Client: The target is a Campylobacterales histidine kinase, possibly just one domain: MNINELDAELKGDGIVFLAYDGFLTQALIVAMTEALENESGTGNIGMTTSTNILTIFIELCQNMMNYSKYKKDLHMQDDSRGMILVGHDKKGQYYVLSRNLVDENDKKIITKKLEKIVSLDTDELRKYYRKMRKEGCDAHKKGAGIGFIEIARKCEKMIYSFEKVEDTYSFTIKAILKKAKDEKLKD

My starting minibinder, 67 residues long, is: MPPRRPILIIFADPDIIYRRDRSRLIVRLRGPGGHPGTLLLPASDNDEDIEKKLKLAKKLIKIIQRR

The predicted pose of the binder on its target:
Amino acid sequence: MNINELDAELKGDGIVFLAYDGFLTQALIVAMTEALENESGTGNIGMTTSTNILTIFIELCQNMMNYSKYKKDLHMQDDSRGMILVGHDKKGQYYVLSRNLVDENDKKIITKKLEKIVSLDTDELRKYYRKMRKEGCDAHKKGAGIGFIEIARKCEKMIYSFEKVEDTYSFTIKAILKKAKDEKLKD
Amino acid sequence: MPPRRPILIIFADPDIIYRRDRSRLIVRLRGPGGHPGTLLLPASDNDEDIEKKLKLAKKLIKIIQRR
């Protein structure tokens, strides 16, 4: 994605407070997290919501690094790329959106994991999260299954799609956060 | 609708270029192998907020350049 395409996406949506497109490294993810903390530090965002935005941001960035098509096509370099966007709609509901190129095999893996997650109700998802976390607690978070489960637990809705692009797929996922509770409105 | 105060900040660096258009702070990065990256942050009319974002952008440059 180039700057003009990103600009067009931003004009049609609600307020955006961070967008990035390009190479991905762990150091860059950390630095962008600091930028997010600065942008989400308004008095209207509760601590739980801010923490959930950061968690989803990190998990989606890690997934893009795990499933990057460029990493496989450029076997002589370890280079991950993608786009990530953090904002809220005109109703104030927060979201994190990411997009990256994946191959057919990764599309199959991601689809299976996301279909599983969407099939689970709240209690089933909690049990599934606890099971998968126990099995993966000593692992260096390879694979998208654990990350997508953590994202799903914090979201009202996850919307995802694949668009075929030559020999690859453009994978887009939008994580729409749960609305903040109103328990603070009473006198 | 009055236009936003356009501030074009061009920060010449061998690997990094800054630019601000009417509504955004644009940070261009040069990653491993010369692969580009573009970071967009919302612009602000608040001088303190602009300074904070520029300081963060300079920190990003140092982190990336060490790798």

Where does it sit?

Consultant: Its third strand pairs with the target backbone at A19 and D21, while its helix lies along the target helix bearing L28, A31 and A35. Every complex here is a model, and every binding outcome is a prediction rather than a measurement.

Client: What does L29I+L40F+L56M+I63T do?

Consultant: Predicted affinity falls. In the start, binder L40 pairs with target A19 and nestles against I3 and L6, while binder L29 and L56 touch target F23 and A35. This candidate has no reliable pose, so the cause is unclear.

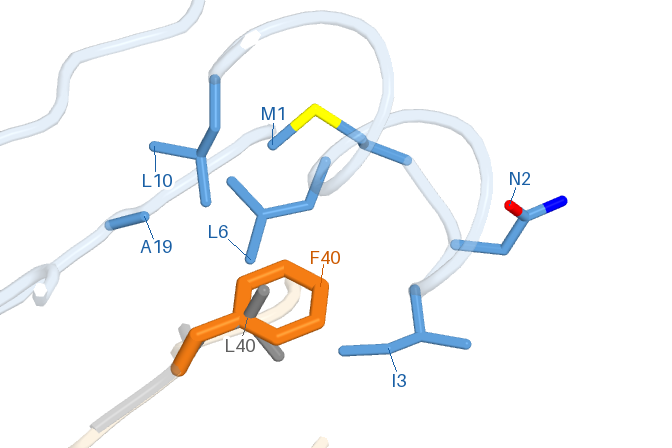
L40F near target I3, L6 and A19, with the old side chain gray, the new one orange and target residues blue. Throughout, dashed lines are the polar contacts of just the one model drawn; the discussion ignores those that don't recur across predictions.

Client: And P42F?

Consultant: It is predicted to bind much worse. The proline, on the third strand, rests against target F17 and E39. Phenylalanine changes both bulk and backbone freedom, but no dependable pose shows which matters.

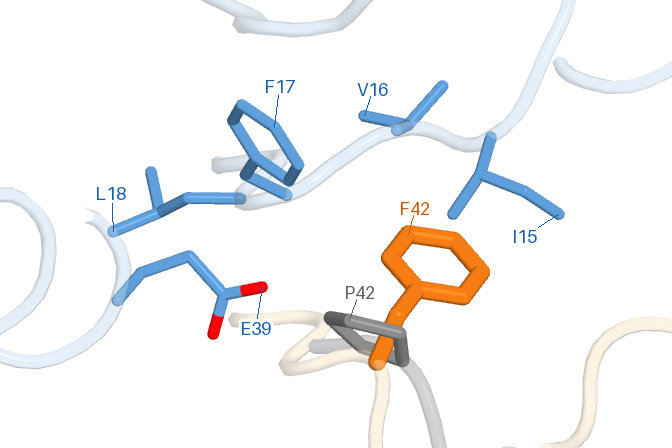
P42F beside target V16, F17 and E39.

Client: What about L56F?

Consultant: Predicted affinity is about unchanged, so the start remains the running best. On the binder helix, leucine touches target A35, and the larger ring also reaches A31 and M32. However, the pose shifts, and binder H35 loses its hydrogen bond to target R81. Gains and losses may cancel.

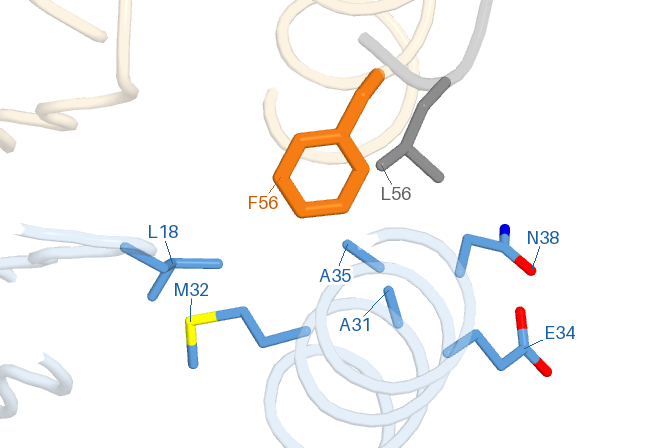
L56F with target A31, M32 and A35.

Client: How does H35W+L39Y+K59H+L60I fare?

Consultant: Predicted affinity falls sharply. The original residues all engage the target: H35 hydrogen-bonds to D79 and R81, L39 lies on L18, Y20 and M32, K59 forms a salt bridge with E34, and L60 meets A31. The candidate cannot be placed confidently, and no substitution can be singled out.

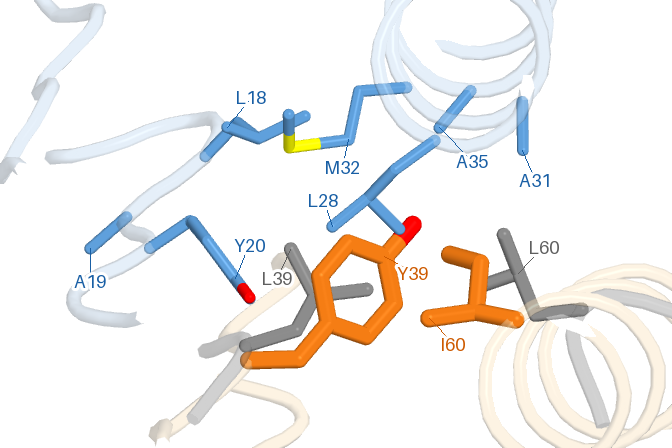
L39Y+L60I among target L18, Y20, A31 and M32.

Client: And R30Q+P32Q+L39E+L40Q?

Consultant: This candidate is predicted to bind far worse, and its placement is uncertain. Binder P32 normally touches target F23 and T25, while L39 and L40 cover hydrophobic patches on either side of the paired strands. Burying polar or charged groups there is plausibly costly.

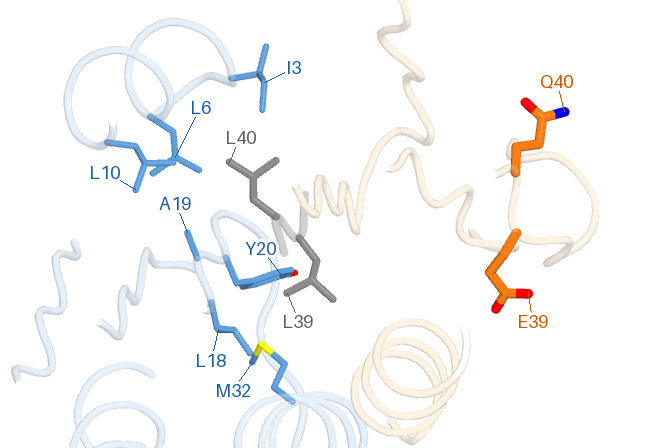
L40Q+L39E overlaid on the earlier design's pose, near target L6, L18, A19 and Y20.

Client: What happens with L56I+Q65R?

Consultant: Predicted affinity rises sharply, making this the running best. Isoleucine touches target A35 just as leucine does, and helix position 65 has no lasting target contact either way. Elsewhere, binder R22 gains a salt bridge to target D7, and binder P42 and L60 reach target V16 and M32. The benefit may be indirect, and neither substitution can take sole credit.

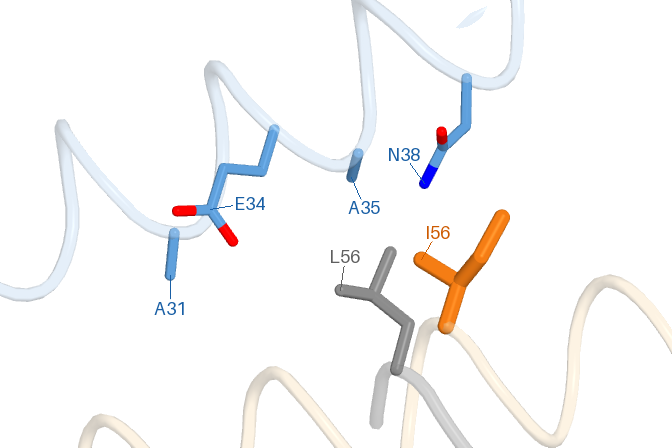
L56I facing target A31, A35 and N38.

Client: Keeping those, what does P42L do?

Consultant: It is predicted to bind much worse. Proline now sits against target V16 and F17, and leucine leaves no trustworthy pose. As with phenylalanine, a larger hydrophobic side chain alone is apparently not enough.

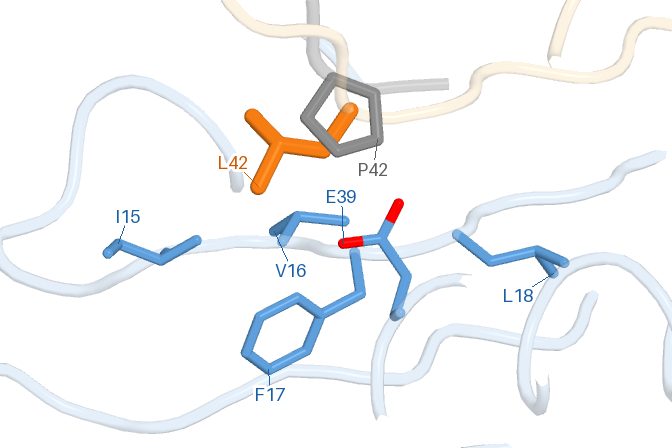
P42L near target V16 and F17.

Client: How about L29V+L40I+P42R+K52R?

Consultant: Predicted affinity falls. Binder R42 gains a backbone hydrogen bond to target F17, which proline cannot donate, and a salt bridge to E39. Binder I40 still pairs with target A19. But the pose moves, and the binder loses position 29's contact with target F23, position 52's hydrogen bond to T42 and R22's bridge to D7. Those losses may outweigh the gains.

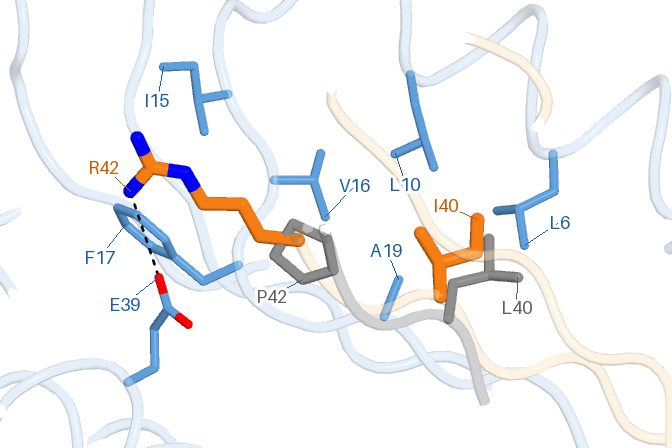
L40I+P42R with target L6, F17, A19 and E39.

Client: And R22K+L39E+P42Q+L60M?

Consultant: Predicted affinity drops steeply, with no reliable pose. In the running best, binder L39 covers target L18 and Y20, and L60 covers target A31 and M32. Glutamate at 39 is again a chemical suspect, though it is never tested alone.

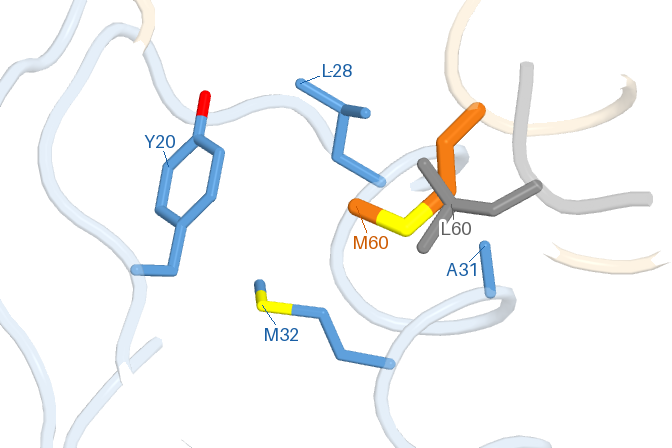
L60M near target L28, A31 and M32.

Client: What does R24H+P32H give?

Consultant: It is predicted to bind far worse. Binder R24, on the second strand, forms a salt bridge with target D7, and P32 rests on target F23 and T25. Mostly neutral histidine is a poor salt-bridge partner, but with the pose uncertain, either substitution could be responsible.

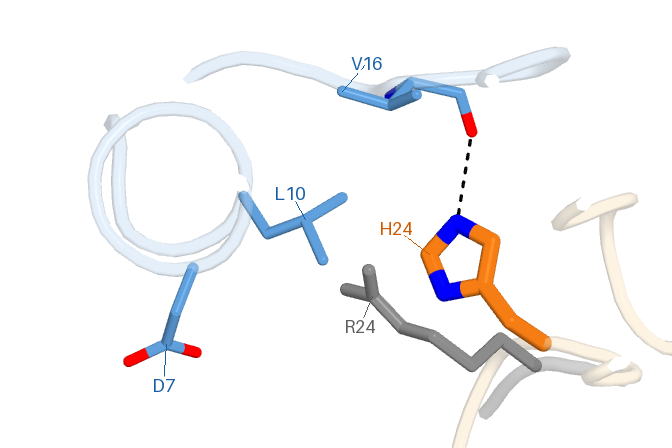
R24H beside target D7, L10 and V16.

Client: And R22E+L29F+L41V+K52I?

Consultant: Predicted affinity falls a long way, and no convincing pose emerges. Glutamate in the binder loop could repel target D7, which R22 attracts, and isoleucine cannot replace K52's hydrogen bond to target T42. The hydrophobic contacts with target F23 and L18 may suffer too.

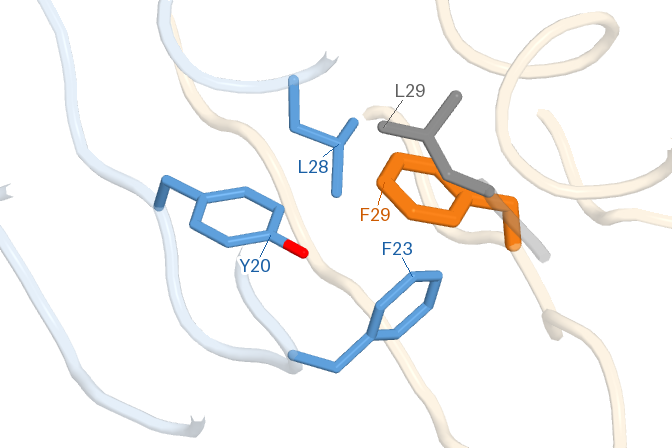
L29F near target Y20, F23 and L28.

Client: What about L40V alone?

Consultant: It is predicted to bind much worse. Valine keeps the backbone pairing with target A19 and still touches I3, but no longer packs against A19. The binder also loses its R22 bridge to target D7 and its contacts with target V16 and M32. The shorter side chain seems to fit this pose poorly.

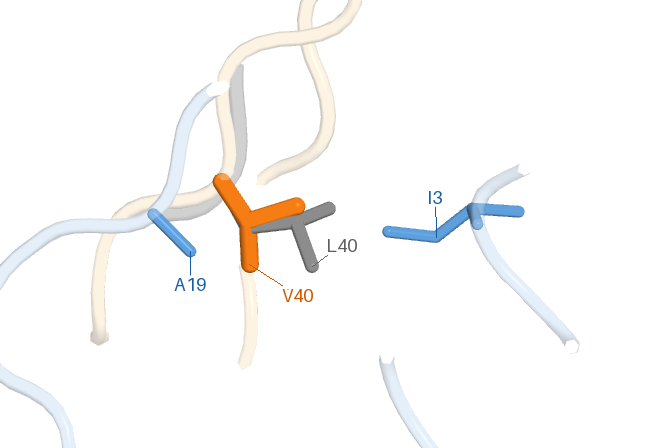
L40V with target I3 and A19.

Client: And G37A+L40V+P42Y+K52R?

Consultant: Predicted affinity rises, and this becomes the running best. The pose shifts, letting binder V40 nestle against target L10 and A19. Binder Y42 lies on target I15 and F17 and adds a backbone hydrogen bond to F17, while A37 and R52 only graze the target. Binder R28 takes over the bridge to target D7 from R22 and R24. Valine's fit evidently depends on its companions, though their separate shares are unknown.

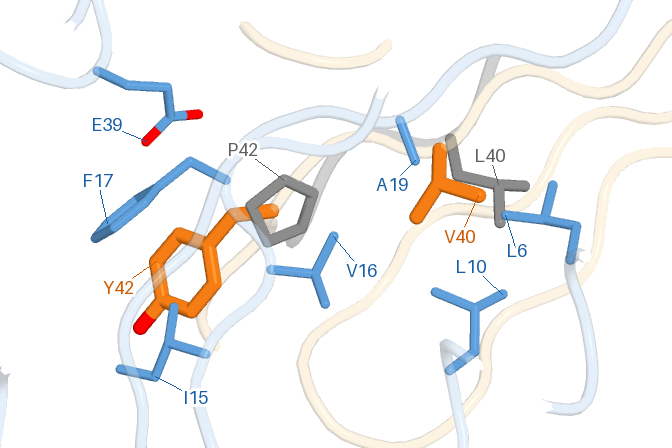
L40V+P42Y alongside target L10, I15, F17 and A19.

Client: From there, what does A37K+T38M do?

Consultant: Predicted affinity falls sharply. Both sit on the pairing strand. Lysine, like alanine, only brushes the target around Y20 to G22, while methionine keeps the pairing with target D21 and adds a contact with I3. Binder R28 loses its bridge to target D7, which may contribute, but the contacts do not fully explain the drop.

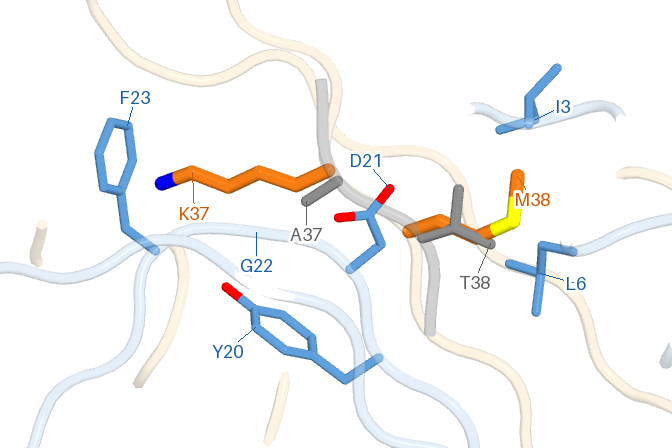
T38M+A37K near target I3, L6, Y20 and D21.

Client: How does I64W fare?

Consultant: It is predicted to bind far worse. The isoleucine, near the end of the binder helix, fits against target Y20 and L28. Tryptophan may be too bulky there, although there is no firm pose to confirm it.

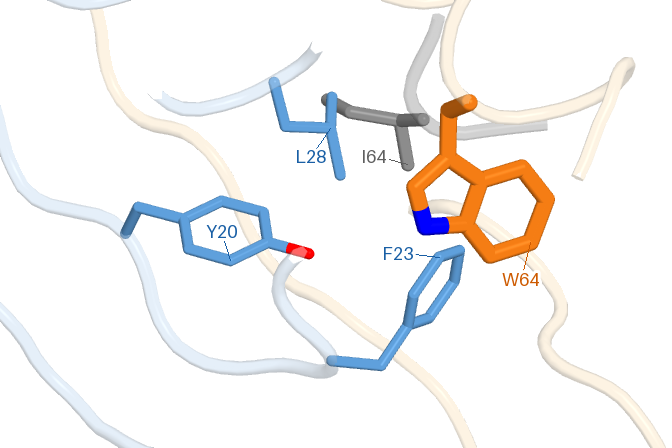
I64W with target Y20, F23 and L28.

Client: And R22N+H35M+Y42R+L60H?

Consultant: Predicted affinity drops steeply, leaving the pose undetermined. The candidate gives up binder R22, which now hydrogen-bonds to the target L10 backbone, and the rings that meet target F23 and F17. It also puts polar histidine where leucine meets target A31 and M32. Any of these could matter.

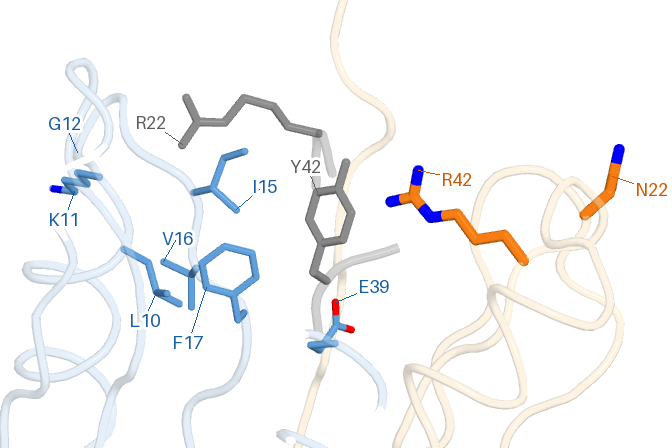
Y42R+R22N superimposed on the earlier design's pose, near target L10, I15 and F17.

Client: What about R24L?

Consultant: This candidate is predicted to bind better and becomes the running best. The arginine, no longer bridging to target D7, touches target L10 and hydrogen-bonds to its backbone. Leucine instead settles against target V16, and binder A37 and L39 gain contact with target Y20. With R28 serving D7, a hydrophobic side chain seems better suited here.

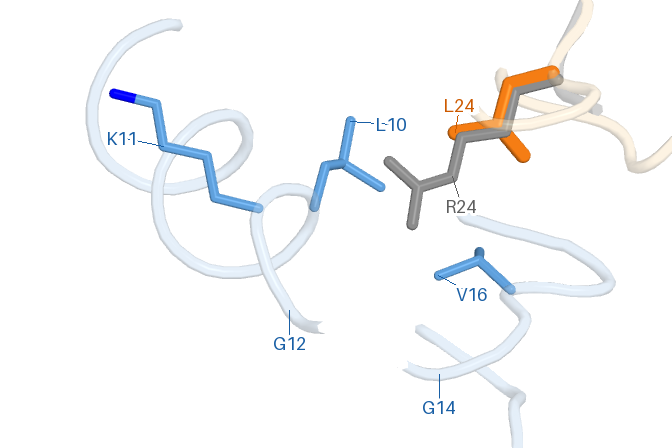
R24L beside target L10 and V16.

Client: Which design is best overall?

Consultant: That one, carrying R24L+G37A+L40V+P42Y+K52R+L56I+Q65R. It is predicted to bind far better than the start, with a confidently modelled interface: MPPRRPILIIFADPDIIYRRDRSLLIVRLRGPGGHPATLVLYASDNDEDIERKLKIAKKLIKIIRRR

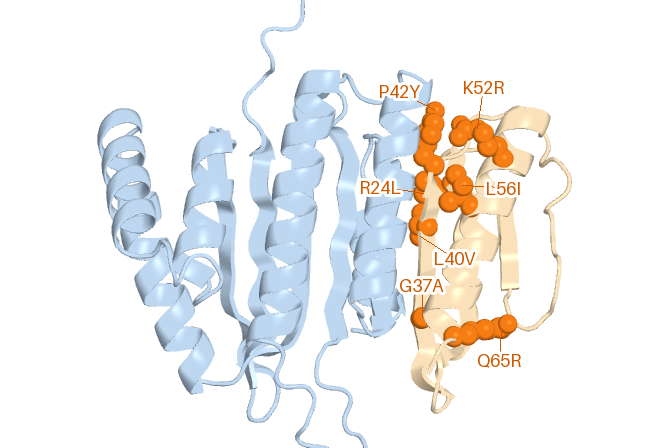
The whole final complex, with the target pale blue, the binder pale orange and side chains that differ from the start as orange spheres.

Client: So what does this target want?

Consultant: The predictions favor a strand whose positions 38, 40 and 42 pair with the backbone of target D21, A19 and F17. Valine at 40 and tyrosine at 42 suit it in the combination that shifts the pose. Binder leucines at 24, 39 and 41 cover target V16, Y20 and L18, while aliphatic L60, I63 and I64 meet the target helix from A27 to M32. Around that hydrophobic core, binder R28 and K53 complement target D7 and E39, and R22 hydrogen-bonds to the backbone around target G12.

The predictions disfavor tryptophan at 64 and, as lone substitutions in the earlier pose, valine at 40 or phenylalanine or leucine at 42. Polar replacements at 39, 40 or 60 and long side chains at 37 and 38 also look unfavorable, though that evidence comes only from combinations.